User: How does an antibody grip a site where nonpolar helical side chains lie right beside acidic ones and a polar loop? The target is a bacterial transcriptional regulator of the HxlR family, and the binder is an antibody Fv.

Target: MKKEDSTNSINKEFLHRVCKLNEGLDLISGRWKGIILIYISENINRFSLLKLALSDKITDQTLGRQLKELEKTNLIEKTFIPGFPARVDYNLTAAGAALLPILVTLDQWAEDHYPEKNDEKS

Starting design: VH: QVQLVQSGAEVKKPGSSVKVSCKASGGNVVVPRDSWVRQAPGQGLEYLGYIYRIAGITRYNQKFKGRVTITADKSTSTAYMELSSLRSEDTAVYYCARDASLLRPYGLFDYWGQGTMVTVSS VL: DVVMTQSPLSLPVTLGQPASISCRSSQSLVDRYGRNNLYWFQQRPGQSPRRLIYKASDLSSGVPDRFSGSGSGTDFTLKISRVEAEDVGVYYCMQTLQSPPTFGQGTKLEIK

Backbone model:
Amino acid sequence: MKKEDSTNSINKEFLHRVCKLNEGLDLISGRWKGIILIYISENINRFSLLKLALSDKITDQTLGRQLKELEKTNLIEKTFIPGFPARVDYNLTAAGAALLPILVTLDQWAEDHYPEKNDEKS
Amino acid sequence: QVQLVQSGAEVKKPGSSVKVSCKASGGNVVVPRDSWVRQAPGQGLEYLGYIYRIAGITRYNQKFKGRVTITADKSTSTAYMELSSLRSEDTAVYYCARDASLLRPYGLFDYWGQGTMVTVSS
Amino acid sequence: DVVMTQSPLSLPVTLGQPASISCRSSQSLVDRYGRNNLYWFQQRPGQSPRRLIYKASDLSSGVPDRFSGSGSGTDFTLKISRVEAEDVGVYYCMQTLQSPPTFGQGTKLEIK
Repeated sequence: MKKEDSTNSINKEFLHRVCKLNEGLDLISGRWKGIILIYISENINRFSLLKLALSDKITDQTLGRQLKELEKTNLIEKTFIPGFPARVDYNLTAAGAALLPILVTLDQWAEDHYPEKNDEKS
Repeated sequence: QVQLVQSGAEVKKPGSSVKVSCKASGGNVVVPRDSWVRQAPGQGLEYLGYIYRIAGITRYNQKFKGRVTITADKSTSTAYMELSSLRSEDTAVYYCARDASLLRPYGLFDYWGQGTMVTVSS
Repeated sequence: DVVMTQSPLSLPVTLGQPASISCRSSQSLVDRYGRNNLYWFQQRPGQSPRRLIYKASDLSSGVPDRFSGSGSGTDFTLKISRVEAEDVGVYYCMQTLQSPPTFGQGTKLEIK
């Protein structure tokens, strides 16, 4: 580990810690990544199955991009299944699997603090 | 493919507690939400609460807060509901139910246990 | 709590005839995504409840297509196009928009 000025090292470490929070939020950002991770955990784990589950809400291009991004960040991985036709199964990595309780906790937090508004008046 | 098997009928005195078990067989590695619902004789259905065991989260119907405890044993695929300070009005069939998915509102109450009759009489 | 009101509470029906069950909620069940958070359950005599319909109109897997759901907002209907003997039981609507989930009182369907 290269050693720099003590004050400078402390500042870099603080910025790294803030960047890790932002990196975490970015890893699951948007309307699709969290949902895709949950589907994969439930064995809806091929492009065709995910497309069917997300139906007309997502384009093939967008789904393909979301999966590529999740793979690039090591939240999912491919398993090549040889055969005719060959297929690709997606699986959660250890990092991806560790996100599941966090995602469920976030969903519950939102339910607790931002419930649907009562429709008795405006 | 998921089967929920509950513990047997119980007869209890007022002021005591009852603990009903719900053991799951089949299904995926990821365990979705388990809920508890009761039905007094000749009456409708009443929601008690749930557990998301993957995140360690429980939530209870406010009507039963303080008397209902929902727990789970990760090693045995078994959830439990304990109702304390029993009254004659707690005489009911108690059901466990499991969602098919972590995603709300998809997969709500897809699987039901056979029910456990709890009779509270002096 | 959201109050769910079913009518009728008792529904005698001749075999092969249609049946219709109404469910009304004390507030709209439409979420911010336009979905109706309304479910229908069937409980045959001596059995556990079974989900028939989710999102007001979508049939659960294995449910015969003689069952259909309709409605939006506060008013919902379950229809059976031709009642069969196996349809005897109690039918419940349930909302999940607001915690806790709440059920209607039930509609007992009987063959007359």

Advisor: It has to cover nonpolar surface while finding partners for the polar groups it shields from water. Initially, the heavy chain (HC) mainly meets the helices, and the light chain (LC) meets the loop around target Glu116. All structures and outcomes here are predictions, with no binding experiments behind them.

Numbering is sequential along each chain, and residues without an HC or LC label belong to the target. Each mutant is built on and compared with the template, the best design so far.

User: Does binding survive HC Asn28Val together with HC Leu103Phe?

Advisor: No, predicted binding weakens, so the template stays. HC Asn28 in CDR-H1 hydrogen-bonds to Asn43, which a valine side chain cannot do, while HC Leu103 in CDR-H3 rests against Ile35, Ile38 and Tyr39. The mutant cannot be placed reliably on the target, and neither substitution can be blamed alone.

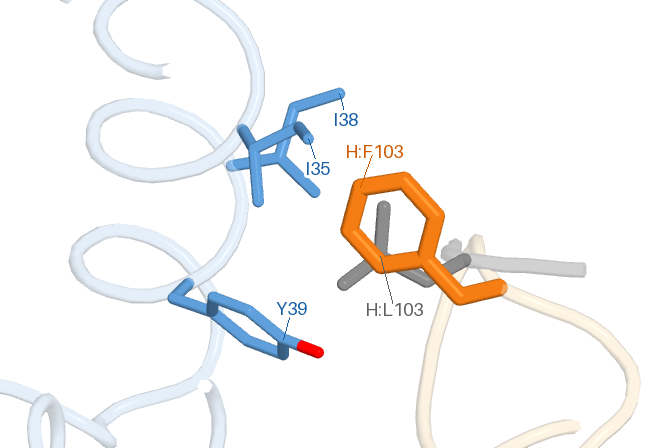
HC Leu103Phe beside Ile35, Ile38 and Tyr39, with the old side chain gray, the new one orange and target residues blue. Throughout, dashed lines are the polar contacts of just the one model drawn; the description keeps to bonds found in a majority of the models.

User: Would one expect HC Arg59Ser to bind less well than the template?

Advisor: Yes, far weaker binding is expected. This CDR-H2 arginine lies against Gln108 and forms a salt bridge with Asp112. Serine has neither the reach nor the charge, a likely explanation, although the mutant's binding geometry is uncertain.

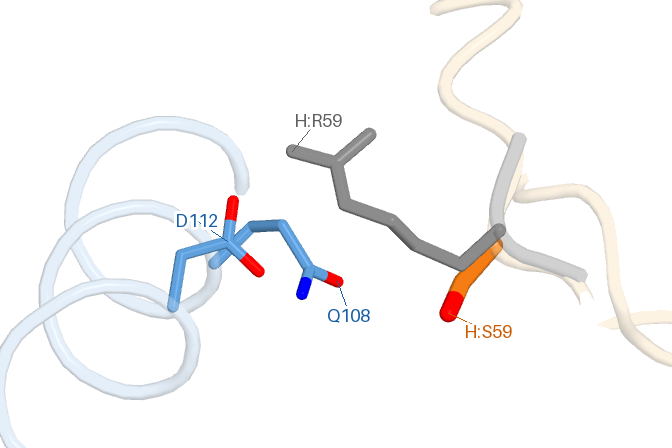
HC Arg59Ser, laid onto the template's pose, near Gln108 and Asp112.

User: Is HC Arg104Tyr bad news for binding?

Advisor: Yes, the prediction is much worse. In CDR-H3, HC Arg104 pairs with both Asp107 and Glu111. No dependable structure emerges for the mutant, but a neutral ring presumably cannot replace a positive charge beside two carboxylates.

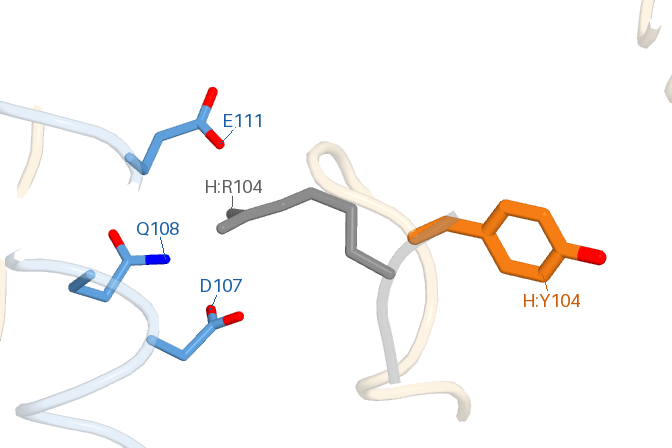
HC Arg104Tyr with Asp107, Gln108 and Glu111.

User: Does binding survive HC Leu102Phe intact?

Advisor: Yes, and it is predicted to improve, making this the new template. The CDR-H3 residue keeps its contacts with Ile38 and Val104 and its backbone hydrogen bond to Glu42, and now also reaches Asp107. The larger ring probably fills the space between the helices better. Nearby, Gln108 gains contact with HC Tyr52 and loses it with HC Arg59.

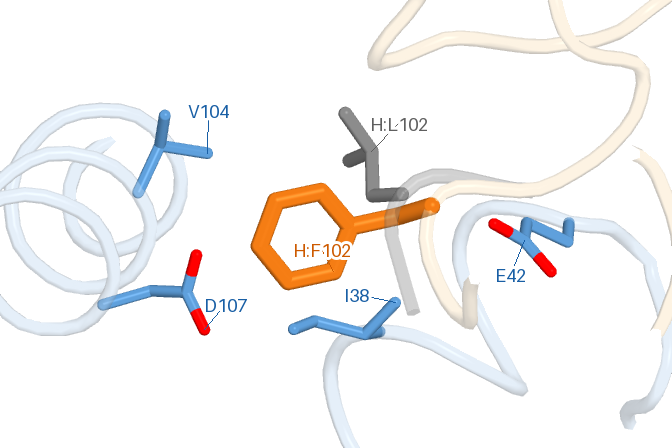
HC Leu102Phe among Ile38, Glu42, Val104 and Asp107.

User: Is the HC Ile54Met mutant expected to bind less well than the template?

Advisor: No, comparable binding is predicted, and isoleucine stays. Both side chains cover Leu100 and Pro101 from CDR-H2, suggesting that this nonpolar patch accepts either shape.

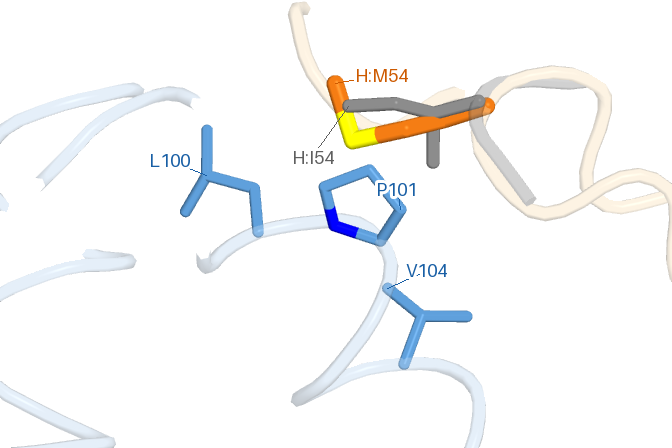
HC Ile54Met beside Leu100, Pro101 and Val104.

User: Is HC Ser101Arg bad news?

Advisor: Neither good nor bad, by prediction, so it is not adopted. Serine in CDR-H3 hydrogen-bonds to Glu42, whereas arginine lies against Glu42 and Ile44 without a salt bridge. The added packing may offset the lost bond.

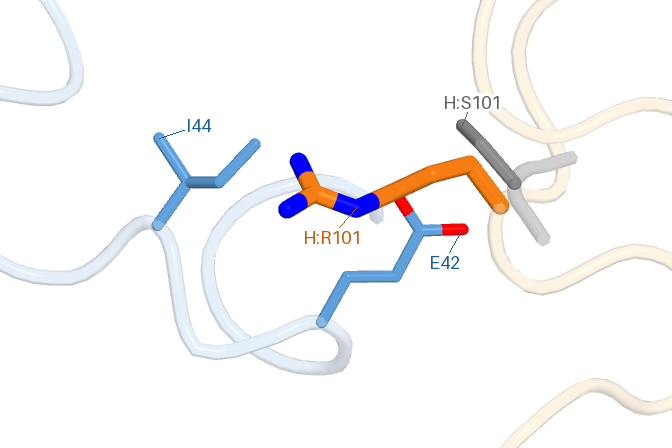
HC Ser101Arg with Glu42 and Ile44.

User: Does binding withstand HC Ala55Leu combined with HC Phe102His?

Advisor: No, computed binding falls sharply. In the template, HC Ala55 in CDR-H2 touches Pro101 and Val104, and HC Phe102 meets Ile38, Val104 and Asp107. Leucine might crowd the helix, and histidine might be too polar, but with two substitutions and no trustworthy pose, the cause stays open.

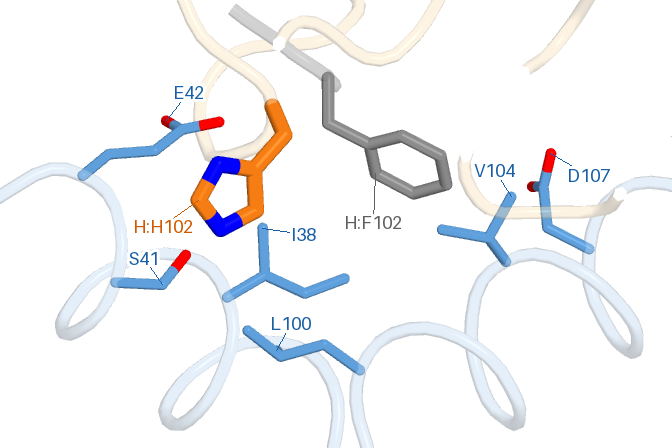
HC Phe102His, laid onto the template's pose, among Ile38, Ser41, Glu42, Leu100, Val104 and Asp107.

User: Would one expect the HC Leu103Ile mutant to bind less well?

Advisor: No, similar binding is expected, and leucine remains. In this template it contacts only Tyr39, while isoleucine touches Ile38 too. Moving the branch point apparently changes too little to matter.

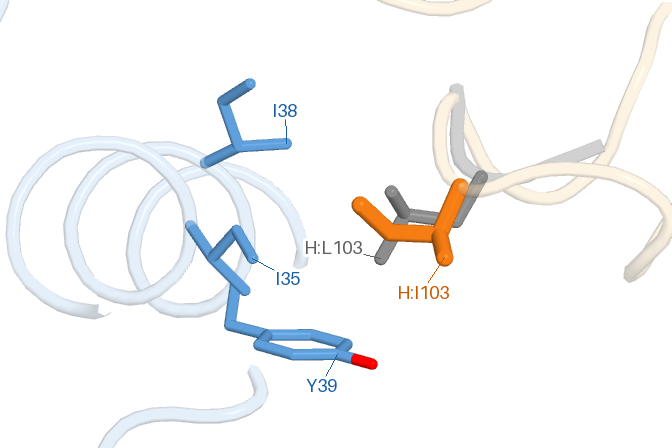
HC Leu103Ile beside Ile35, Ile38 and Tyr39.

User: Does HC Ser101Tyr spell trouble?

Advisor: Yes, modelled binding is weaker. The hydrogen bond to Glu42 disappears, and tyrosine merely grazes Glu111. Glu42 also loses its bond to the HC Phe102 backbone and bonds instead to the backbones of HC Val30 and HC Val31, while HC Leu103 gains Ile44. The rigid ring may force a rearrangement that flexible arginine avoids.

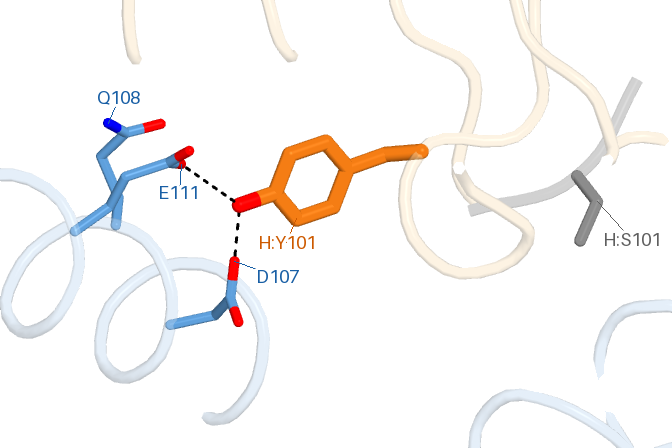
HC Ser101Tyr, with the old binder laid onto the new pose, near Asp107, Gln108 and Glu111.

User: Does binding come through HC Tyr52Leu intact?

Advisor: No, it is predicted to weaken. Leucine keeps this CDR-H2 position's contacts with Val104 and Gln108, but HC Ala55 loses touch with Pro101. The flat ring may seat the loop better.

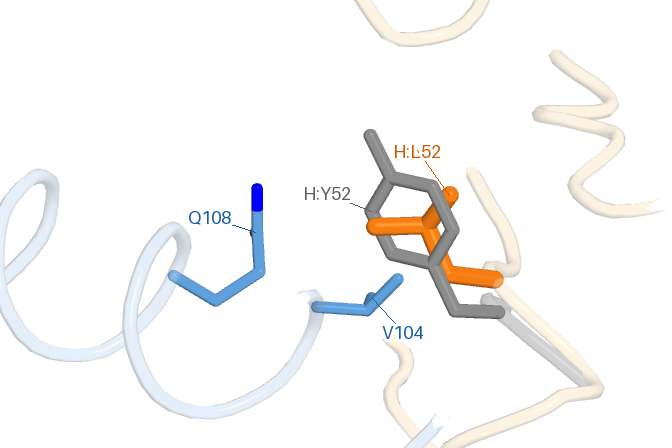
HC Tyr52Leu against Val104 and Gln108.

User: Would one expect HC Tyr52Ile to bind less well than the template?

Advisor: Yes, weaker binding is expected. Val104 and Gln108 remain its partners, so the contacts do not explain the loss. With both aliphatic replacements falling short, tyrosine's ring or hydroxyl seems to matter.

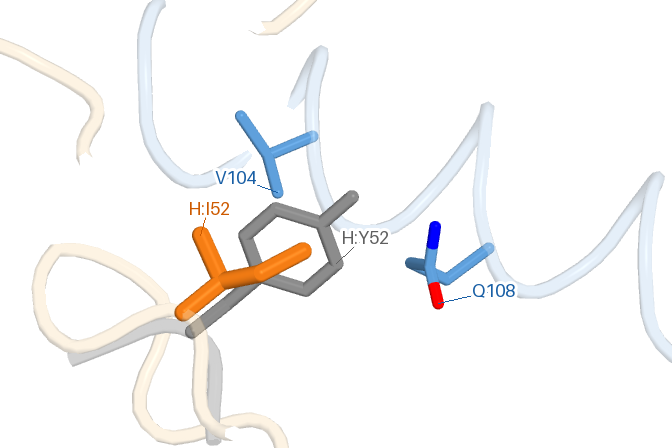
HC Tyr52Ile against Val104 and Gln108.

User: Is LC Ser99Asn bad news for binding?

Advisor: No, the prediction is good news, and this mutant becomes the template. Serine in CDR-L3 has no consistent target contact, whereas asparagine hydrogen-bonds to Glu111. Its longer side chain plausibly brings a donor within reach of the carboxylate.

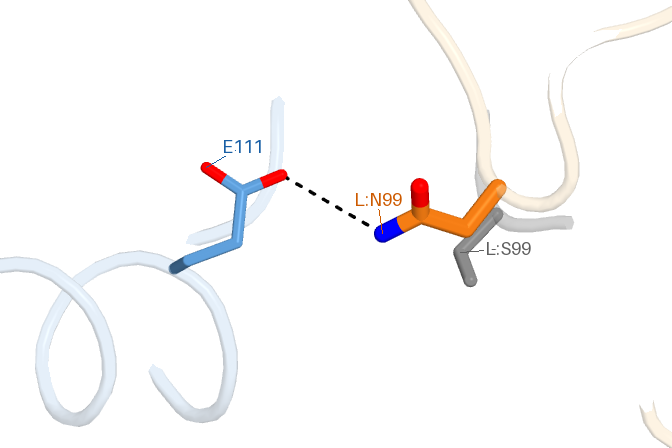
LC Ser99Asn with Glu111.

User: Does binding survive HC Val31Tyr intact?

Advisor: No, computed binding weakens. Both residues contact Leu100 from CDR-H1, so the contacts offer no clear reason. Tyrosine may simply be too bulky or polar here.

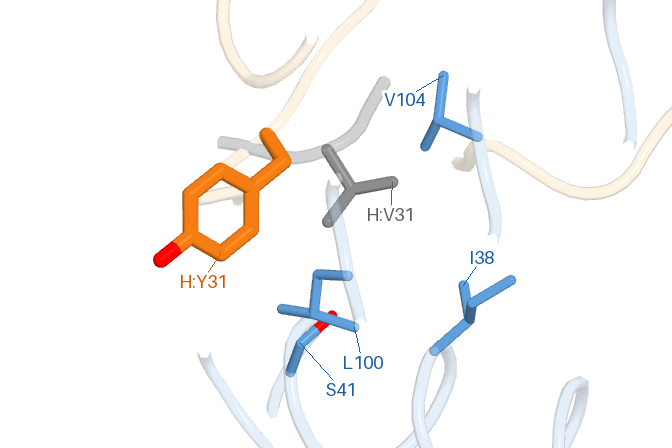
HC Val31Tyr near Ile38, Ser41, Leu100 and Val104.

User: Is the LC Val30His mutant predicted to bind less well than the template?

Advisor: No, it is expected to bind about as well, so valine stays. Valine only brushes Asn118 from CDR-L1, while histidine lies against Asp119 and hydrogen-bonds to it through both backbone and side chain. LC Ser28 also gains packing and a backbone hydrogen bond with Asn118. However, LC Asp31 comes close to Glu116, and repulsion between these acids may cancel the gains.

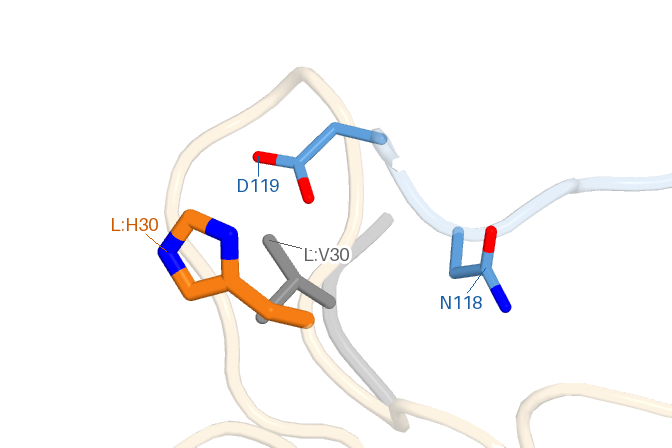
LC Val30His beside Asn118 and Asp119.

User: Is HC Ile57Leu bad news?

Advisor: Yes, predicted binding declines. Either isomer contacts Thr105 and Gln108 from CDR-H2, leaving the difference unexplained, though isoleucine's branching near the backbone may fit better.

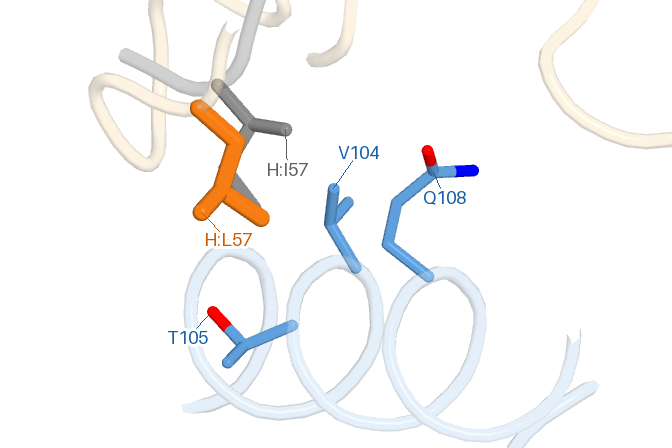
HC Ile57Leu with Val104, Thr105 and Gln108.

User: Does binding survive HC Val29Ser together with HC Leu103Phe?

Advisor: Yes, and it improves in the prediction, so both are carried forward. HC Ser29 in CDR-H1 touches Glu42 just as valine does. HC Phe103 adds Ile35 to the Ile38 and Tyr39 contacts that leucine makes in this template. Broader nonpolar coverage may help, but neither substitution is tested alone. HC Leu103Phe also appears in the less favored mutant with HC Asn28Val, so its partner substitution or the template seems to matter.

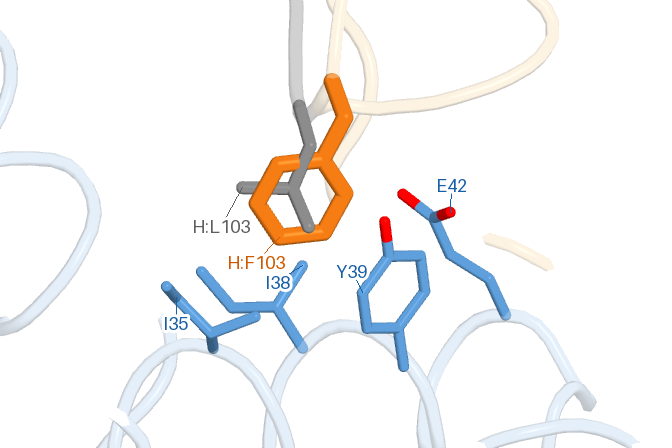
HC Leu103Phe among Ile35, Ile38, Tyr39 and Glu42.

User: Which design is best overall?

Advisor: The one combining HC Val29Ser, HC Leu102Phe, HC Leu103Phe and LC Ser99Asn. It is predicted to bind far better than the starting design, with a confidently modelled interface.

Final design: VH: QVQLVQSGAEVKKPGSSVKVSCKASGGNSVVPRDSWVRQAPGQGLEYLGYIYRIAGITRYNQKFKGRVTITADKSTSTAYMELSSLRSEDTAVYYCARDASFFRPYGLFDYWGQGTMVTVSS VL: DVVMTQSPLSLPVTLGQPASISCRSSQSLVDRYGRNNLYWFQQRPGQSPRRLIYKASDLSSGVPDRFSGSGSGTDFTLKISRVEAEDVGVYYCMQTLQNPPTFGQGTKLEIK

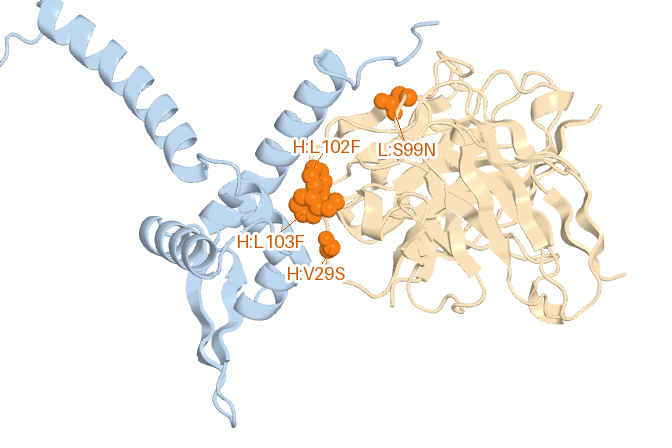
The whole final complex, with the target pale blue, the binder pale orange and side chains that differ from the start as orange spheres.

User: What does this target want from a binder?

Advisor: The predictions favor a nonpolar center bordered by partners for the target's acids. At the center, they favor HC Phe102 against Ile38 and Val104, and a hydrophobic residue at HC 103 against Tyr39, with phenylalanine in the best design. HC Val31, HC Tyr52, HC Ala55, HC Ile57 and either isoleucine or methionine at HC 54 cover the helix from Leu100 to Gln108.

At the border, they favor positive charge from HC Arg59 at Asp112 and HC Arg104 at Glu111, plus hydrogen bonds from LC Asn99 to Glu111 and from CDR-H3 to Glu42. They disfavor the neutral replacements tried for those arginines, tyrosine at HC 31 or HC 101, aliphatic residues at HC 52, leucine at HC 57, and HC Leu55 paired with HC His102. Extra contacts along the polar loop bring no predicted gain in the mutant that also draws like charges together.